A three-helix minibinder against an Actinocorallia MarR family regulator

The site on this MarR family winged helix-turn-helix transcriptional regulator posed a problem of mixed chemistry. Its helices presented leucine, valine and aromatic side chains interspersed with histidines, arginines and glutamates, so a binder had to cover nonpolar surface while accommodating polar groups.

Target sequence: MSSESKSEQELQEKVRRHAIWAVTLHNAGAAKAGLNASDAQALNLLQVHGMMTPGRLAEAMSLTTGGSITALIDRLEKAGMVRRVRDAADRRRVLVEVVEEKAEALLRQFLPVNEAAWERLSGYTEEERQVLIRFFDDVHENVPSILADLRALP

Starting binder, 68 residues: SEIQELVDRLEEAIEELENGKISKYFRAFAVAQELYEKVPPDSKLYFSLELIFIYIEFSVFSQLKKKN

In silico complex, binder last:
Amino acid sequence: MSSESKSEQELQEKVRRHAIWAVTLHNAGAAKAGLNASDAQALNLLQVHGMMTPGRLAEAMSLTTGGSITALIDRLEKAGMVRRVRDAADRRRVLVEVVEEKAEALLRQFLPVNEAAWERLSGYTEEERQVLIRFFDDVHENVPSILADLRALP
Amino acid sequence: SEIQELVDRLEEAIEELENGKISKYFRAFAVAQELYEKVPPDSKLYFSLELIFIYIEFSVFSQLKKKN
Repeated sequence: MSSESKSEQELQEKVRRHAIWAVTLHNAGAAKAGLNASDAQALNLLQVHGMMTPGRLAEAMSLTTGGSITALIDRLEKAGMVRRVRDAADRRRVLVEVVEEKAEALLRQFLPVNEAAWERLSGYTEEERQVLIRFFDDVHENVPSILADLRALP
Repeated sequence: SEIQELVDRLEEAIEELENGKISKYFRAFAVAQELYEKVPPDSKLYFSLELIFIYIEFSVFSQLKKKN
């Protein structure tokens, strides 16, 4: 069954290529929002770990040159991307958190750019579109299994 | 473990995204990217995680297209 193996290899390469492009597009979207690479890194860390103190954020970013964590947070706050809040567990401590409404606004700003790509679907036959629908449905149904397998990694 | 915590956060973000909280795209993406960096390159789970990126993007895109 080498022809099926070759097509499976090609599909795997296309999916891998898409994952690389998704990271690239994510970073390009940050630049369009006026964010530099350090700004985007900070926002990603706040998304991954949740709200954290400025000191912990600086540590997670491995800041070594060129910047003060205070200046970075001030810039993000002025842009409406983050806010400072008091820690519920220790009211003397300040945490930095992402402003969800601003994040949603940015997402809506970026995705209309892809409407031209949507129009290319009209070049497919109805049968071809039904196969694509089945593929995405299969991926969706497989998500819980993927998460379970990831959870089992050492 | 760190991976288990990341998977818990990814699962939660995906669930919220599926329920219409499209801003959770950013958390789902950031957590998936962190997991992508930690999964061994020779693991079959690497491909599975790449499918998660497709799913996250498709989920947001389809929700925004419904409003158009």

All structures and effects on binding described here came from modeling, and none was tested experimentally. Each round mutated the best binder so far, called the parent, and was compared with it.

The first round made S23Y/I54K. The binder's S23 had hydrogen-bonded to target E100, and I54, on the third helix, had rested against target V15, H18 and F136. The pair left a weaker predicted binder. Y23 lay against E100 and E104 without the hydrogen bond, while K54 left V15 and bonded to H18, which lost its bond to binder E57. A charge beside F136 may have been costly, as may the missing serine bond.

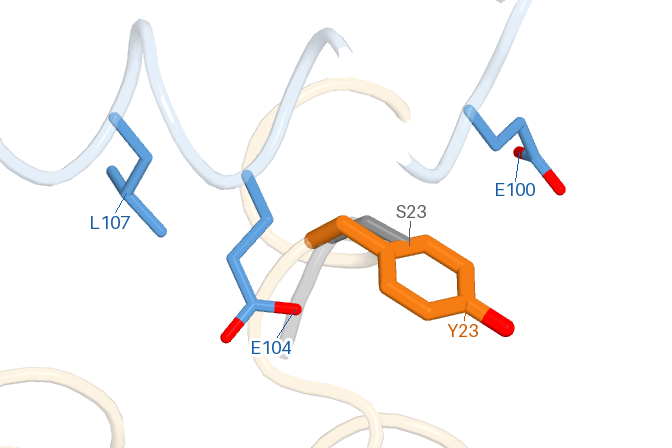
S23Y near E100, E104 and L107, with the old side chain gray, the new one orange and target residues blue. Throughout, dashed lines are the polar contacts of just the one model drawn; only those that persist from model to model count as bonds in the text.

Next came E50V/Y55Q, both on the third helix. E50 had touched target R16 and A19, and Y55 had hydrogen-bonded to target H140 and leaned on V143. Introducing these mutations lowered the predicted affinity. V50 added contact with target V15, but Q55 made no hydrogen bond to H140. The extra nonpolar contact apparently could not repay losing that bond and an acid near R16.

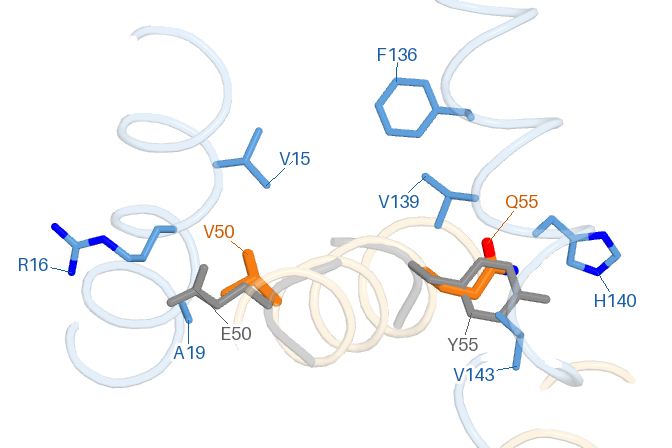
Y55Q and E50V among target V15, R16, A19, H140 and V143.

Round three tried D8E/I52L. D8, on the first helix, had formed a salt bridge with target R151, and I52 had sat against target V143 and I146. Predicted binding held steady, and the parent was retained. L52 kept both partners, while E8 made no lasting contact. The salt bridge seemed dispensable, perhaps because binder E11 also paired with R151.

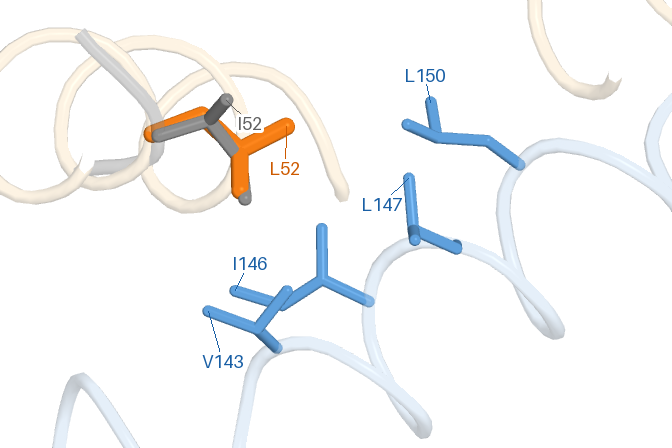
I52L beside target V143, I146, L147 and L150.

In R9Y/I52E, the binder exchanged an arginine hydrogen-bonded to the backbone of target V48 and the isoleucine facing V143 and I146. The modeled interface was plausibly less stable. Y9 touched V48 without bonding to it, and E52 hardly reached its nonpolar neighbors. A carboxylate in that hydrophobic patch was the likelier liability, though neither mutation was tested alone.

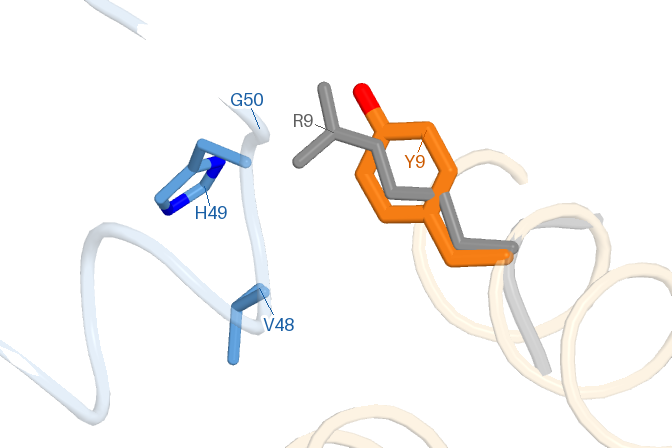
R9Y near target V48, H49 and G50.

D8F/E50I replaced two acids, one paired with target R151 and the other lying against target R16 and A19. The result was predicted to be a weaker binder. F8 found no stable partner, and I50 added contact with target V15, as valine had. Since the bridge from position 8 had been lost harmlessly before, suspicion fell on removing the acid near R16.

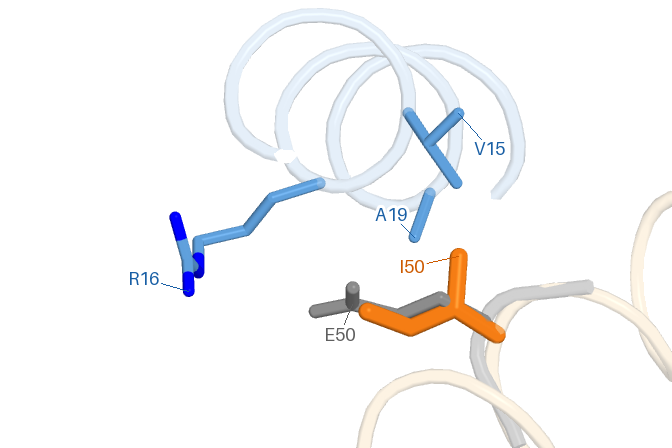
E50I beside target V15, R16 and A19.

Round six made F29V/I52V. F29, on the second helix, had covered target A22, V23 and H26, while I52 had touched V143 and I146. The variant kept its predicted affinity and did not displace the parent. V29 retained only H26 and V52 only I146, but binder F53 now reached target V23, possibly compensating for the smaller side chains.

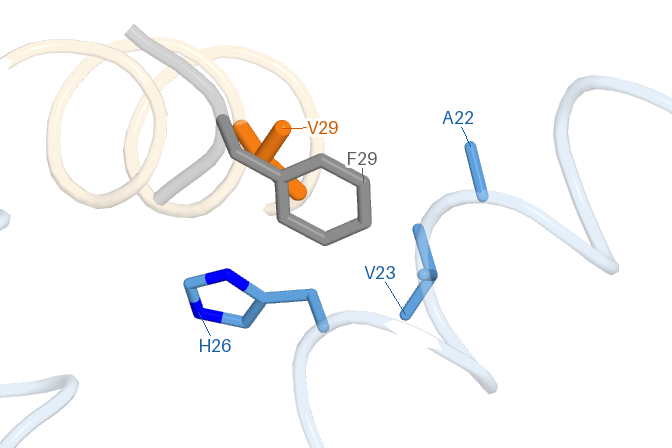
F29V against target A22, V23 and H26.

R9Q/F58M altered the arginine bonded to target V48 and a phenylalanine set against target W118 and F136. With these mutations, modeled binding was about the same, so the parent stayed. Q9 only grazed V48, and M58 kept F136 but lost W118. Neither the backbone hydrogen bond nor the aromatic ring appeared essential.

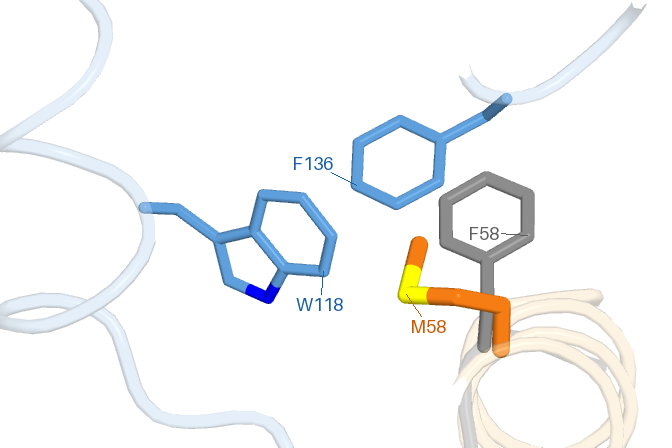
F58M beside target W118 and F136.

Round eight introduced I54L/E57Q. I54 had contacted target V15, H18 and F136, and E57, a helical turn away, had hydrogen-bonded to H18. The predicted interface was plausibly more stable, and this design became the parent. L54 traded V15 for target F135, while Q57 kept the hydrogen bond and added contact with target A22. Leucine's branching, farther from the backbone, may have suited the phenylalanine pair, although the two mutations shared the credit.

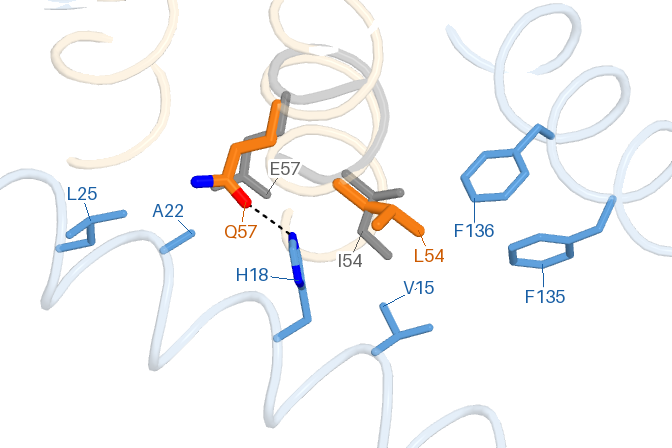
I54L and E57Q among target V15, H18, A22, F135 and F136.

Q4A/F26N followed. Q4 had only brushed target R151 in this parent, whereas F26, on the second helix, had lain against target Q47, A103 and L107. The mutations left an equally good binder by prediction and were not carried forward. A4 remained marginal, and N26 kept only Q47. The contacts did not explain why losing the ring cost so little.

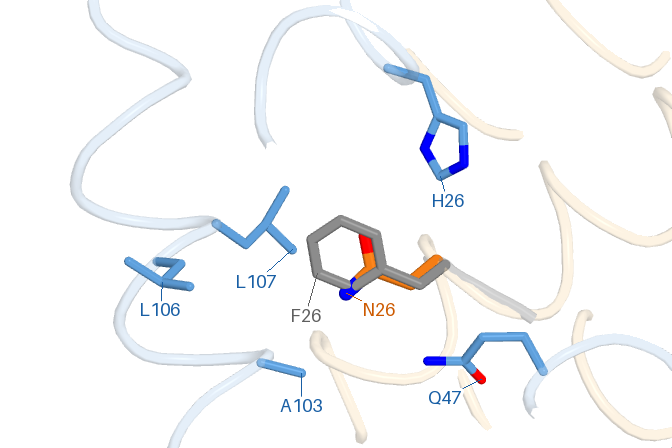
F26N near target H26, Q47, A103 and L107.

Round ten made F26T/V31W, changing the same phenylalanine and a valine that rested on target V48. Introducing them sharply lowered the predicted affinity. T26 touched target H26 and Q47, and W31 stayed on V48, but the binder lost its R9 bond to V48, its I22 contact with L107 and its K24 salt bridge to E100. As position 26 had accepted a smaller residue, bulky tryptophan shifting the second helix was a reasonable suspect, though threonine could have contributed.

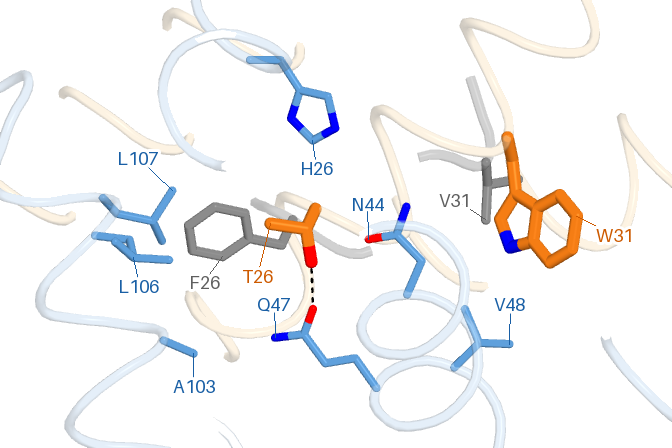
F26T and V31W near target H26, Q47, V48 and L107.

The next round combined E11I/Q33S/S43L/I52L. E11 had touched target L147 and formed a salt bridge with R151, and I52 had met V143 and I146. Q33 had skimmed target V23, H26 and N27, and S43, in a loop, had no regular partner. Predicted binding weakened greatly, and the model could not place the binder reliably. L52 had been tolerated earlier, so losing the E11 bridge was one candidate cause, but no new contacts could be read.

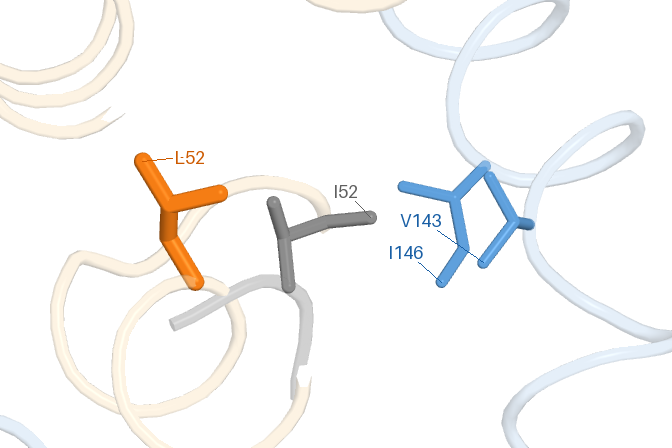
I52L beside target V143 and I146, with the variant overlaid on the parent's pose.

In I3F/Y25F/V31L/L64E, the original residues had touched target L153, L107 and L111, V48, and R108, respectively. The interface was plausibly less stable in the model. F3 added L150, F25 lost L111, L31 stayed on V48, and E64 touched L111 and formed a salt bridge with R108. Binder F26 also lost target Q47. The gains evidently did not offset the changes elsewhere, but no single cause stood out.

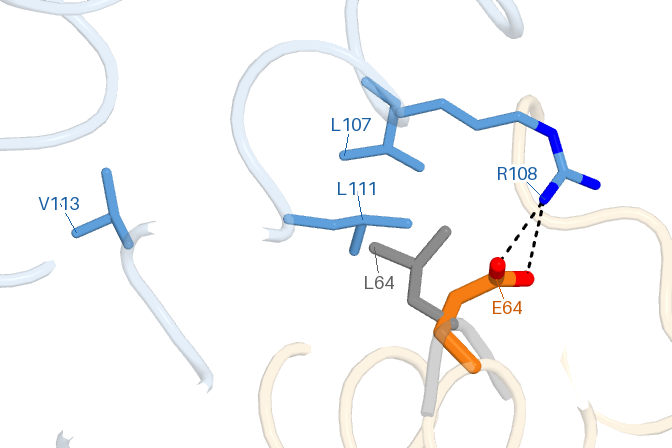
L64E near target L107, R108, L111 and V113.

Round thirteen tried F29W/V31K/Q33V/V39P. F29 had covered target A22, V23 and H26, and V31 had met target V48. Q33 had lightly touched the target around V23, as had the loop residue V39 around L150 and L153. This left a far weaker predicted binder, with no trustworthy bound arrangement. Crowding by tryptophan, a charge against V48 or a loop constrained by proline could each have been responsible.

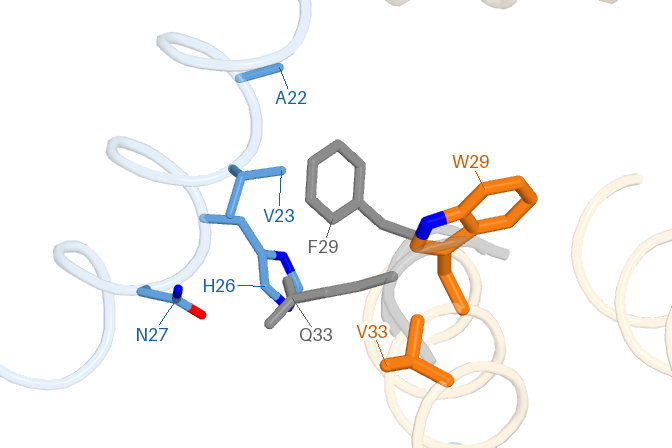
F29W and Q33V near target A22, V23, H26 and N27, with the variant overlaid on the parent's pose.

E50D/Q57E/V60F/K67Q all fell on the third helix. E50 had touched target A19 and formed a salt bridge with R16, and Q57 had bonded to target H18. V60 had scarcely reached target L107, and K67 had sat close to the like charge of target R108. Introducing the set raised the predicted affinity, making it the new parent. D50 kept the bridge and added V15, F60 settled against L107 and F110, and Q67 hydrogen-bonded to R108. Binder Y55 gained target V139, and F61 gained A117 and a backbone hydrogen bond with W118. The restored E57 hardly touched H18, so the benefit probably came from fuller packing and relief of charge repulsion.

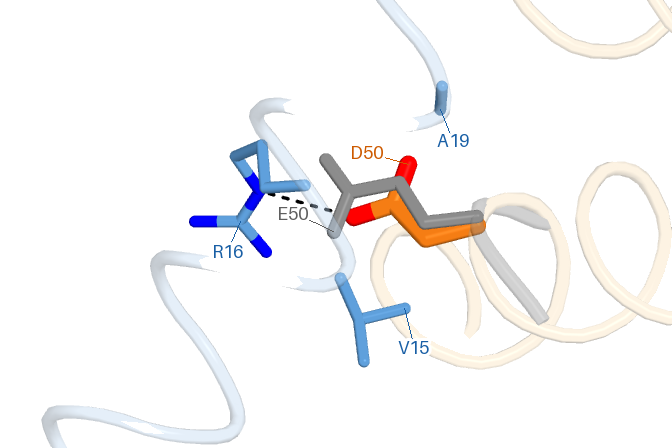
E50D beside target V15, R16 and A19.

Round fifteen made L10M/E34Y/D50E/L64I. L10 had touched target L147, E34 had no consistent partner, and D50 had bridged to target R16. L64 had nestled among target R108, F110, L111 and N114. With these mutations, predicted binding weakened. Y34 reached target V48 and H49, but M10 made only glancing contact, E50 lost the salt bridge and V15, and I64 kept only L111. Even conservative swaps seemed able to loosen a close fit.

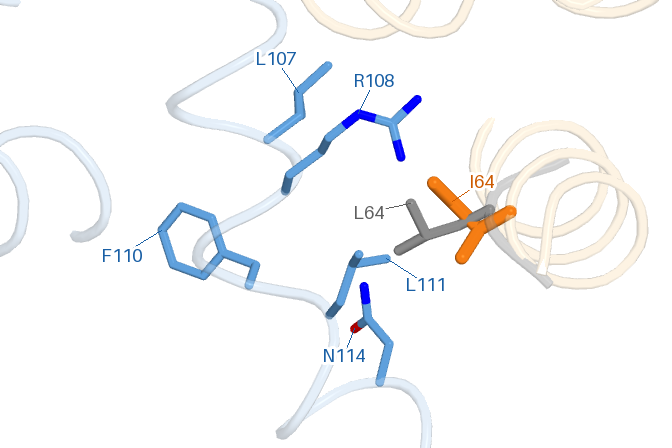
L64I among target L107, R108, F110, L111 and N114.

In E11Q/S23G/F29P/K65Y, the old residues had supplied the salt bridge to target R151, the hydrogen bond to E100, the cover over A22, V23 and H26, and a contact with W118, respectively. The predicted interface was plausibly far less stable. Q11 still hydrogen-bonded to R151, but G23 made only faint contacts, P29 kept only H26, and both Y65 and binder F61 lost their packing against W118. Since valine had been tolerated at position 29, proline and glycine disrupting the second helix seemed a better explanation than lost bulk.

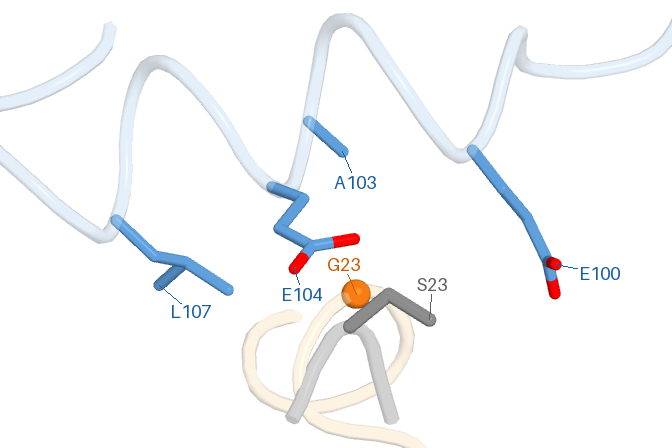
S23G near target E100, A103, E104 and L107.

The best design overall came from round fourteen. It differed from the start by E50D/I54L/V60F/K67Q and had a confidently modeled interface and stronger predicted binding.

Final binder: SEIQELVDRLEEAIEELENGKISKYFRAFAVAQELYEKVPPDSKLYFSLDLIFLYIEFSFFSQLKKQN

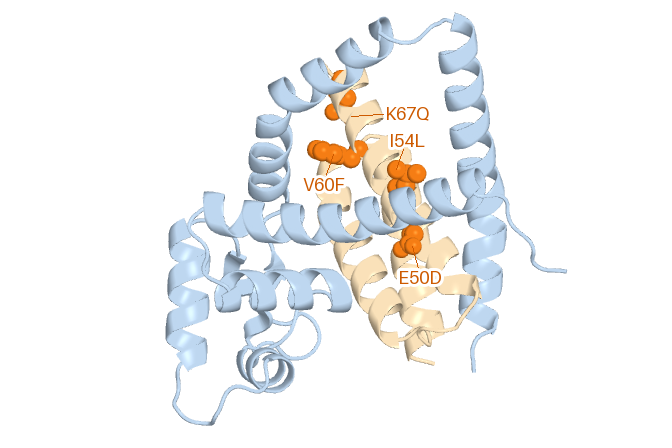
The final complex, with the target pale blue, the binder pale orange and side chains that differ from the start as orange spheres.

Although every mutation was tested in company, the predictions favored a largely hydrophobic third helix with polar groups matched to particular partners. On the binder, that meant an aliphatic residue at 52 for target V143 and I146, leucine at 54 for F135 and F136, phenylalanines at 60 and 61 for the stretch from L107 to W118, and leucine at 64 for F110 and L111. The favored polar partners were an acid at 50, preferably aspartate, for target R16, tyrosine at 55 for H140, and neutral glutamine at 67 for R108.

On the other helices, the better-predicted designs kept binder E11 for target R151, S23 and K24 for target E100, and a small valine at 31 for target V48. Binder positions 4, 8, 9, 26, 29 and 58 each tolerated at least one substitution. The predictions argued against charges at 52 or 54, nonpolar residues at 50, larger side chains at 31, and glycine or proline within the second helix.